Nanobody design against a Rhodotorula CENP-V/GFA domain-containing protein

The binder, a nanobody, covers a surface of a CENP-V/GFA domain-containing protein from Rhodotorula where hydrophobic strand residues lie among polar loops and the C-terminal tail. All structures and outcomes here come from computation, with no assay behind them.

Target sequence: MATGKCNCGAISVTLKNGLPESSILCHCMSCRASSGSLFTVNLAVNKADLVIDGEQHLREYADKNTDSGSTLLRRFCGTCGSPIVSVVEGNDETQFLKGALFGKGIPKPAAEIFSRNFESWESARDGVHVAEAMPSH

Starting binder: QVQLVESGGGLVQAGDSLRLSCAASGRTTDILVMGWFRQAPGKERERVASINNFDLSTDYADSVKGRFTISRDNAKRTLYLQMNTLKPEDTAVYYCAATYLDGTQYWGQGTQVTVSS

In silico complex, binder last:
Amino acid sequence: MATGKCNCGAISVTLKNGLPESSILCHCMSCRASSGSLFTVNLAVNKADLVIDGEQHLREYADKNTDSGSTLLRRFCGTCGSPIVSVVEGNDETQFLKGALFGKGIPKPAAEIFSRNFESWESARDGVHVAEAMPSH
Amino acid sequence: QVQLVESGGGLVQAGDSLRLSCAASGRTTDILVMGWFRQAPGKERERVASINNFDLSTDYADSVKGRFTISRDNAKRTLYLQMNTLKPEDTAVYYCAATYLDGTQYWGQGTQVTVSS
Repeated sequence: MATGKCNCGAISVTLKNGLPESSILCHCMSCRASSGSLFTVNLAVNKADLVIDGEQHLREYADKNTDSGSTLLRRFCGTCGSPIVSVVEGNDETQFLKGALFGKGIPKPAAEIFSRNFESWESARDGVHVAEAMPSH
Repeated sequence: QVQLVESGGGLVQAGDSLRLSCAASGRTTDILVMGWFRQAPGKERERVASINNFDLSTDYADSVKGRFTISRDNAKRTLYLQMNTLKPEDTAVYYCAATYLDGTQYWGQGTQVTVSS
């Protein structure tokens, strides 16, 4: 079991089966804007494993600025602005939970995506698979 | 990390429909793409249809567009291929495949589809 919380504490998240084996770093421009960082740390988890306490505090932004044309539902704390989870509209079984909500011990990324958006002073983490955009079929 | 088991193949006549299933078990949440491939005797394996798990986009081989539909049931961790208006040219062993973000790919054992004229 692993627990994380937003900055103000109004929302907490619990993974019943603990942290997944790996994370995913997304460098897309929307992830940069929504996080206030150069990337987001995503934990791809099953909805059944995720418990959110304080759901009444969640706000949602339907992000249509995606390469595929799919809508990404970005959920965040309405009080402190912390990003909580993102869900592709039509596929809520997979939850992209924000790893920054947890303390130390976040798993190493298996991949970094949208590397085309790296700043000139950025480089990929050692041993991590790198994709320039959303990996295709 | 993932185990894939196909089912639903068989012998049918031209014009018939058939639905293939692929049950996935093990580590599934970080699979990037799931898809169906096929291999006819004496030919190379070719991609038939695929679905990207992160954005739900789909892609189809030209030879099956409009006739085949890929779909999935995430709660059951099952991938489907609905094959309509089957032709003798669709005769092949059909394989389910899963590709992780790092490019690692896993395959099922395959299921035979035979379409008689």

Numbering is sequential along each chain, with no antibody numbering scheme applied. In the starting model, the binder's CDR1 lies against target Glu21, Ser22 and the strand from Ala44 to Asn46. CDR2 reaches target Ile24, Val88, Asn91, Phe96 and the tail from Met134 to His137, while CDR3 adds contacts through binder Leu101. Every edit is in the binder, and each mutant is made from and compared with the template, meaning the best design so far.

Taken alone, Leu32Ser in CDR1 is predicted to bind the target more tightly than the template. Serine keeps the leucine's contact with target Pro135, but the pose shifts. Binder Phe54 gains packing on target Ala111 and Ile113, and binder Asn52 on target His137, while binder Arg27 loses its salt bridge to target Glu21 and binder Thr29 loses contacts with target Ala44 and Val45. The benefit may come from this reseating more than from serine itself. The mutant becomes the template.

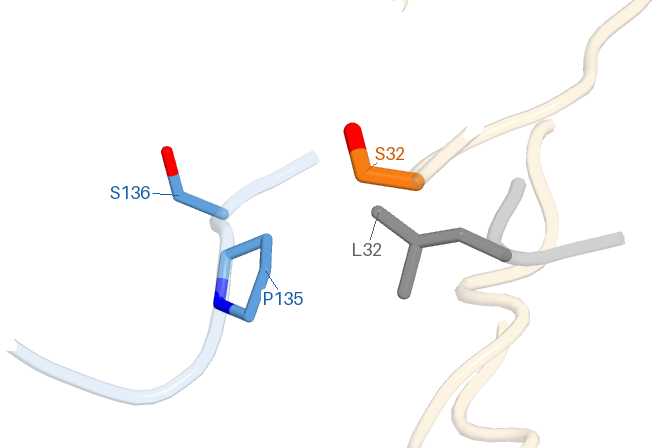
Leu32Ser beside target Pro135 and Ser136, with the old side chain in gray, the new one in orange and target residues in blue. Throughout, dashed lines are the polar contacts of just the one model drawn; the discussion ignores those that don't recur across predictions.

If the binder takes on Thr29Phe and Asn52Val, its predicted engagement with the target is greatly impaired. In the template, binder Thr29 rests on target Ser22, and binder Asn52 hydrogen bonds to the backbone of target Pro135 and lies against His137. Valine cannot make that side-chain bond, and phenylalanine needs much more room than threonine. The mutant has no reliable modelled position, and either edit could be responsible. Neither is kept.

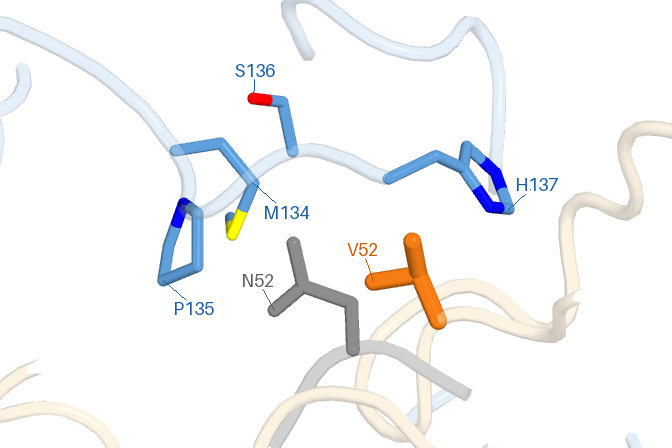
Asn52Val beside the target tail, Met134 to His137.

With Ser32Tyr and Ser57Lys, predicted affinity falls sharply, and both edits are dropped. Binder Ser32 touches target Pro135 in the template, while binder Ser57 in CDR2 hydrogen bonds to target His137 through both backbone and side chain. A long, charged lysine is unlikely to reproduce serine's short-range bond. However, no dependable complex emerges, and its effect cannot be separated from the tyrosine's.

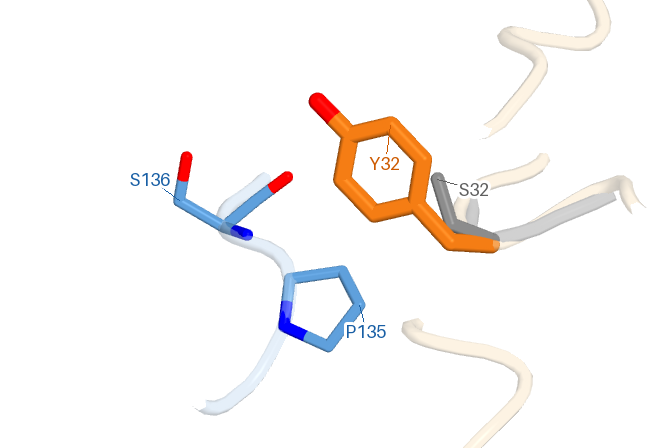
Ser32Tyr near target Pro135 and Ser136, with the mutant laid onto the template's pose.

The predicted outcome of Asp55Asn in CDR2 is a loss of engagement. The aspartate lies against target Met134, whereas the asparagine makes a backbone hydrogen bond to target Ser70, and neighbouring binder Phe54 loses target Ala111. Removing the charge while keeping the shape may let the loop settle differently, though the contacts do not show why. Asp55 stays.

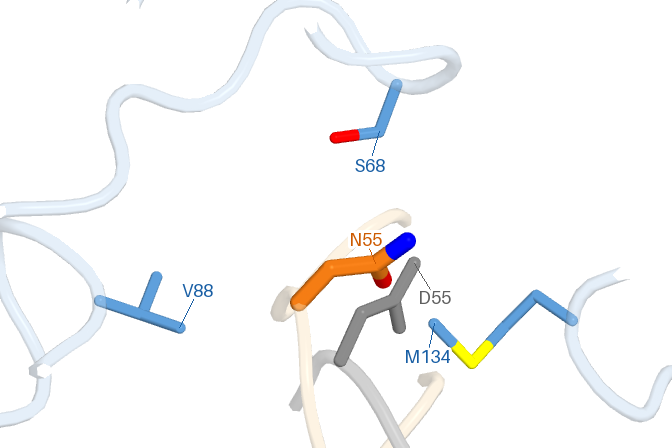
Asp55Asn among target Ser68, Val88 and Met134.

Modelled binding under Asp30Tyr and Leu56His is severely impaired, so the template stands. Binder Asp30 in CDR1 touches and hydrogen bonds to target His129, and binder Leu56 in CDR2 nestles against target Val88, Asn91, Thr94 and Phe96. A polar histidine ring may suit that partly hydrophobic site poorly, but both edits disturb existing contacts and the mutant cannot be placed with confidence.

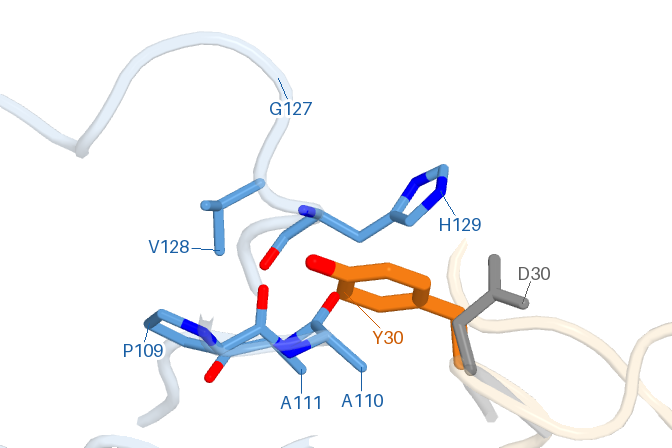
Asp30Tyr near target Ala110, Ala111 and His129, with the mutant laid onto the template's pose.

For Ser57Gln, predicted binding worsens greatly. The template's two-part hold on target His137, through the backbone and hydroxyl of binder Ser57, gives way to a model with no trustworthy docking. Glutamine can also form hydrogen bonds, so polarity alone is apparently insufficient and the short reach of serine probably matters. Ser57 is retained.

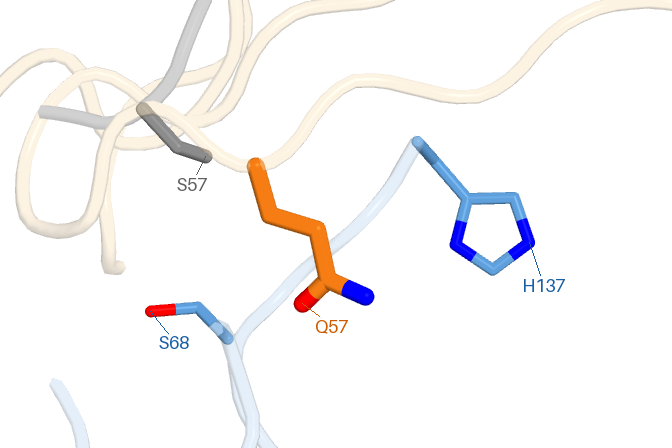
Ser57Gln with target Ser68 and His137.

Taken together, Ser50Lys and Phe54Tyr in CDR2 are predicted to bind far less tightly than the template. Binder Ser50 supplies another hydrogen bond to target His137, and binder Phe54 sits among target Ile24, Ala111, Ile113, Met134 and Pro135. Lysine brings length and charge to the first site, and tyrosine brings a hydroxyl to the nonpolar second one. Either could explain why the model finds no convincing fit, and neither is carried forward.

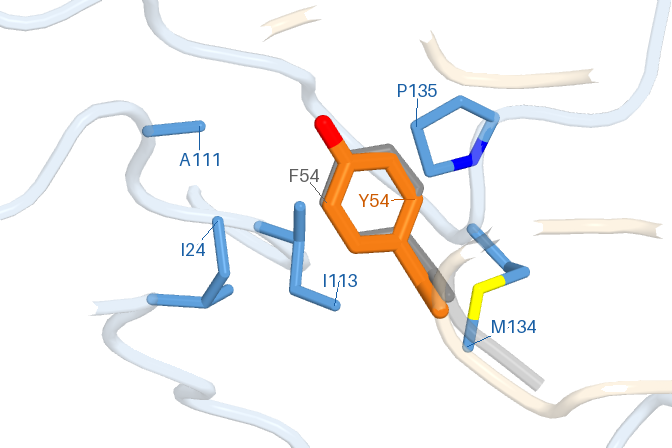
Phe54Tyr among target Ile24, Ala111, Ile113, Met134 and Pro135.

If the binder takes on Phe54Trp, its engagement is expected to weaken. Tryptophan keeps the contacts with target Ile24, Ile113 and Met134 but loses Ala111 and Pro135. Binder Asp55 gains packing and a hydrogen bond with target Ser68, which does not make up the difference. The larger ring seems to match this hydrophobic patch less well, and Phe54 stays.

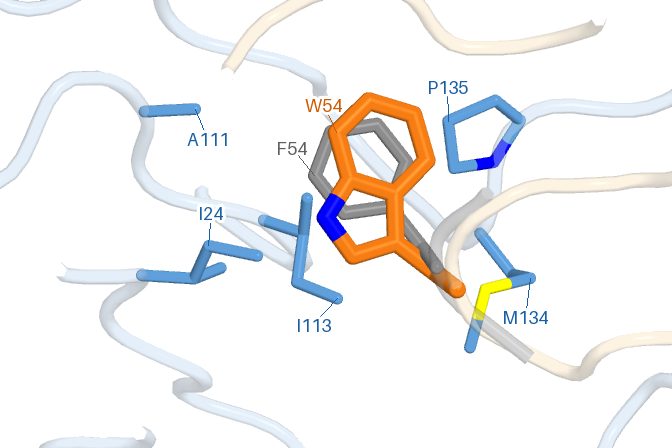
Phe54Trp with target Ile24, Ala111, Ile113, Met134 and Pro135.

The Ser50Arg mutant's computed affinity decreases steeply, and the edit is discarded. Where binder Ser50 hydrogen bonds to target His137, arginine leaves the complex without a reliable arrangement. A long, positively charged side chain probably cannot be accommodated so close to the end of the tail.

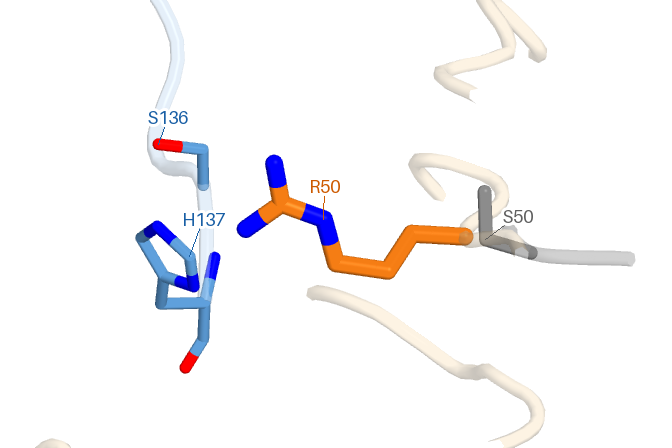
Ser50Arg beside target Ser136 and His137.

The modelled outcome of Ser50Gln is a loss of engagement. Glutamine still reaches target His137, lying against it and hydrogen bonding to its backbone, but the pose shifts. Binder Val33 gains target Pro135 and Ser136, and binder Asn53 gains a backbone bond to target Asn91. Meanwhile binder Asn52 loses His137, and binder Phe54 loses target Ala111 and Ile113. As with arginine, extra length seems to be a burden here, and Ser50 remains.

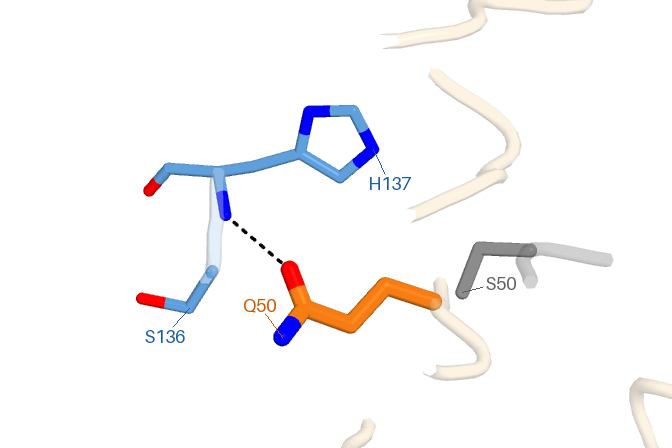
Ser50Gln beside target Ser136 and His137.

Predicted binding under Leu56Gly is impaired. Binder Leu56 packs against target Val88, Asn91, Thr94 and Phe96, whereas glycine only grazes Val88 and Asn91. Framework residue Asn74 of the binder also loses its hydrogen bond to target Thr94. Removing the side chain likely leaves hydrophobic surface uncovered and may loosen the loop, so the template keeps leucine.

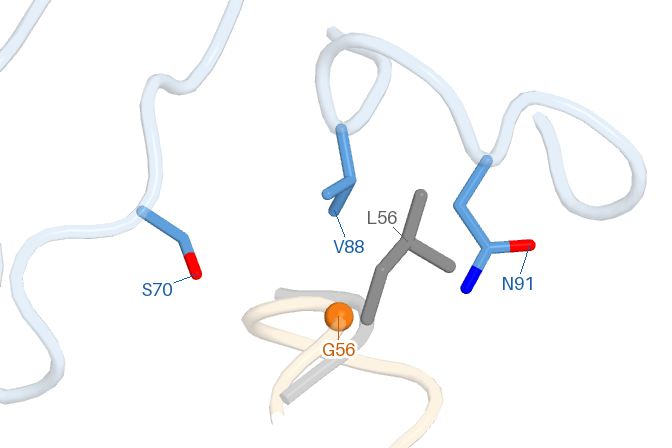
Leu56Gly near target Ser70, Val88 and Asn91, with the template laid onto the mutant's pose.

For Phe54Asn with Leu101Ser, computed binding worsens drastically, and both edits are left behind. In the template, binder Phe54 covers the patch around target Ile24 and Ile113, and binder Leu101 meets target Ala111, His129 and Pro135. Small polar replacements would give up much of this nonpolar burial, which plausibly explains the lack of a credible complex. Their separate costs are unknown.

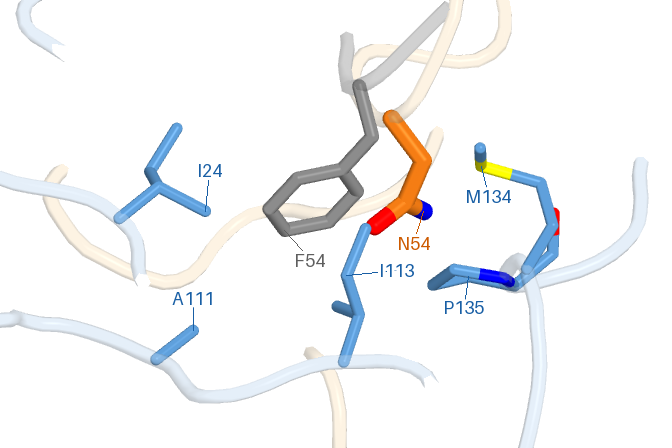
Phe54Asn near target Ile24, Ala111, Ile113, Met134 and Pro135, with the mutant laid onto the template's pose.

Taken together, Asp30Tyr and Ile51Val are predicted to bind about as tightly as the template. The pose shifts, and binder residue 30 trades target His129 for packing on Ser22, Ser23, Ile24 and Ala44, with hydrogen bonds to the backbones of Ser22 and Ala44. Binder residue 51 only brushes target His137 either way. Binder Thr29 gains target Ala44 and Val45, binder Phe54 exchanges target Ala111 and Ile113 for Phe96, and binder Leu56 loses target Thr94. These changes appear to cancel, and the template is unchanged. That Tyr30 is tolerated here casts suspicion on Leu56His in the earlier pairing, without proving it responsible.

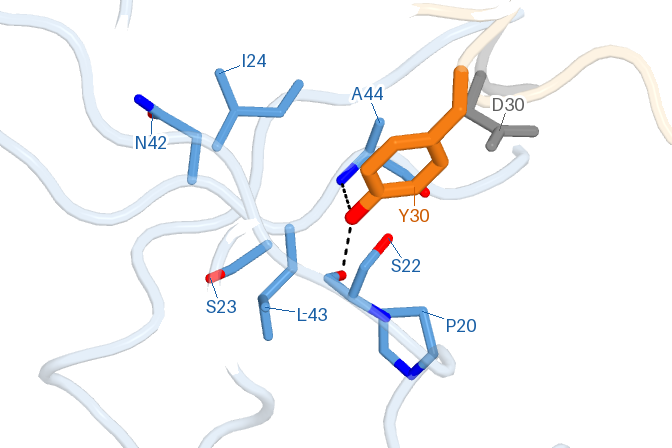
Asp30Tyr near target Ser22, Ser23, Ile24 and Ala44, with the template laid onto the mutant's pose.

If the binder takes on Val33Tyr and Ser50Tyr, its modelled engagement is heavily impaired. Binder Val33 and Ser50 both meet target His137 in the template, through packing and a hydrogen bond respectively. Two aromatic rings may crowd that histidine, and the mutant finds no dependable placement. The result agrees with the other enlargements at position 50, though Tyr33 may contribute. Neither edit is kept.

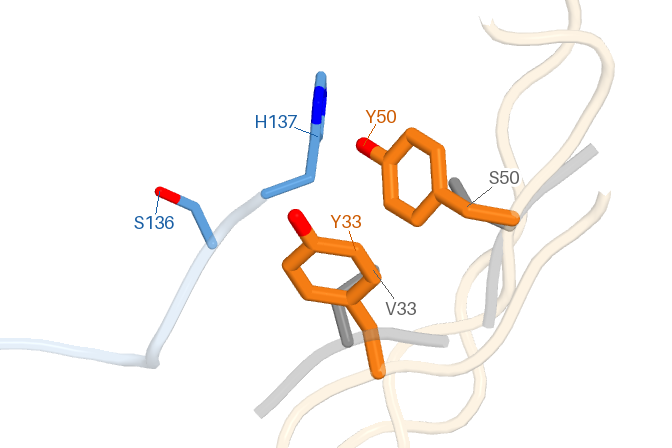
Val33Tyr and Ser50Tyr beside target Ser136 and His137.

With Thr29Pro and Thr58Ile, predicted affinity increases. Binder Thr29 rests on target Ser22, while proline makes only glancing contact with Glu21, Ser22 and Ala110. Binder residue 58 hardly reaches target His137 before or after. Binder Asn74 gains a hydrogen bond to target Asn46, and binder Leu101 loses target Pro135. These contacts do little to explain the gain. Proline may stiffen CDR1 and isoleucine may steady the strand at the end of CDR2, but neither is tested alone. Both edits enter the template.

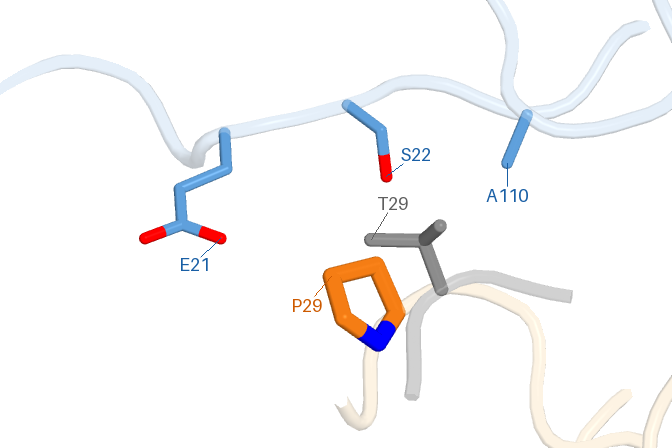
Thr29Pro near target Glu21, Ser22 and Ala110.

The predicted outcome of Leu56Trp with Ser57Leu is a large loss, and the template stands. Tryptophan adds bulk where binder Leu56 fits against target Val88 and Phe96, and leucine removes the hydroxyl with which binder Ser57 bonds to target His137. The model cannot settle on a complex. Given the Ser57Gln result, losing the serine might be enough, so this says little about tryptophan.

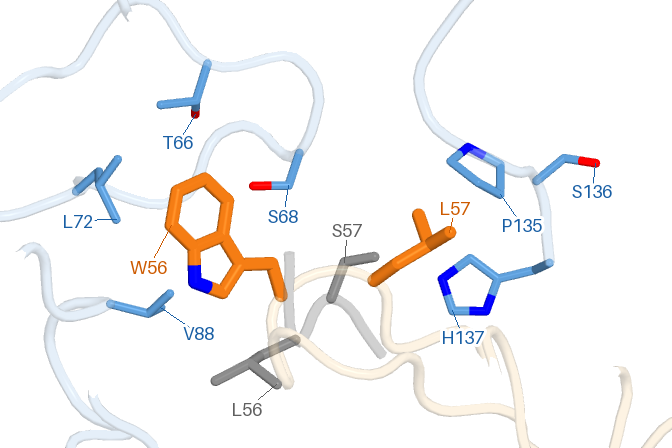
Leu56Trp and Ser57Leu near target Ser68, Val88 and His137, with the mutant laid onto the template's pose.

Modelled binding under Ser32Phe and Asn53Leu is greatly improved. Binder Ser32 only skims target Pro135 in this template, whereas phenylalanine packs against both Met134 and Pro135, nonpolar partners that suit an aromatic ring. In CDR2, binder residue 53 goes from a faint contact with target Phe96 to a backbone hydrogen bond with target Asn91, which does not directly use the leucine side chain. The pose shifts, bringing binder Pro29 onto target Ala44, Val45 and Asn46. In exchange, binder Val33 loses target His137, Asn52 loses its bond to target Pro135, and Phe54 loses target Ile113. Neither edit can be credited alone, but position 32 evidently can hold a large side chain. This mutant becomes the template.

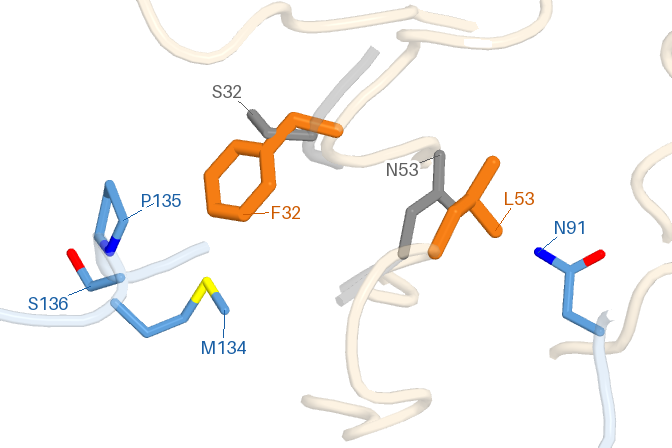
Ser32Phe and Asn53Leu near target Asn91, Met134 and Pro135, with the previous template laid onto the mutant's pose.

For Arg27Pro with Leu56Ile, predicted binding worsens sharply, and both edits are rejected. Binder Arg27 now has only marginal contact with target Ser22, while binder Leu56 lies on target Val88 and Gly90. Proline could distort CDR1, and isoleucine, branched closer to the backbone, could fit less well than leucine. With no reliable structure for the mutant, the cause stays open.

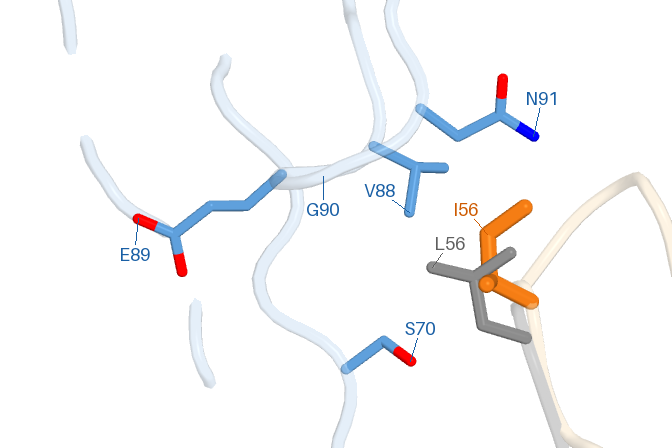
Leu56Ile near target Val88, Gly90 and Asn91.

The best design overall carries Thr29Pro, Leu32Phe (by way of serine), Asn53Leu and Thr58Ile. Its interface is modelled with confidence, and it is predicted to bind far better than the starting nanobody.

Final binder: QVQLVESGGGLVQAGDSLRLSCAASGRTPDIFVMGWFRQAPGKERERVASINLFDLSIDYADSVKGRFTISRDNAKRTLYLQMNTLKPEDTAVYYCAATYLDGTQYWGQGTQVTVSS

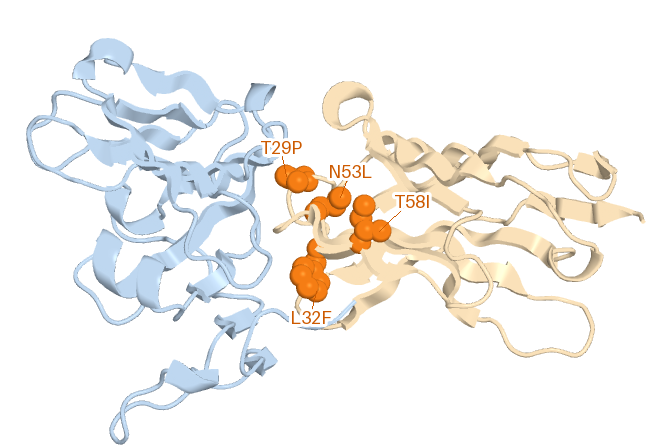
The whole final complex, with the target in pale blue, the binder in pale orange and the side chains that differ from the start as orange spheres.

Against this target, the predictions favor small polar side chains around its terminal His137 and well-fitted hydrophobic ones nearby. Binder Ser50 and Ser57 hydrogen bond to that histidine, with binder Asn52 and Asp59 alongside. Binder Phe54 covers target Ile24 and Phe96, Leu56 covers target Val88 and Gly90, and Leu101 spans target Ile24, Ala111, Ile113 and Pro135. Aspartate is preferred to asparagine at binder position 55, whose backbone bonds to target Ser68 and Ser70 in the best design. The predictions also favor binder Phe32 on target Met134 and Pro135 together with Leu53, and Pro29, which ends up on the target's Ala44 to Asn46 strand, together with Ile58, each supported only as a pair.

The predictions argue against longer side chains at binder positions 50 and 57, tryptophan at 54 and glycine at 56. Polar replacements at 54, 56 and 101 also look unpromising, although these appear only alongside other edits.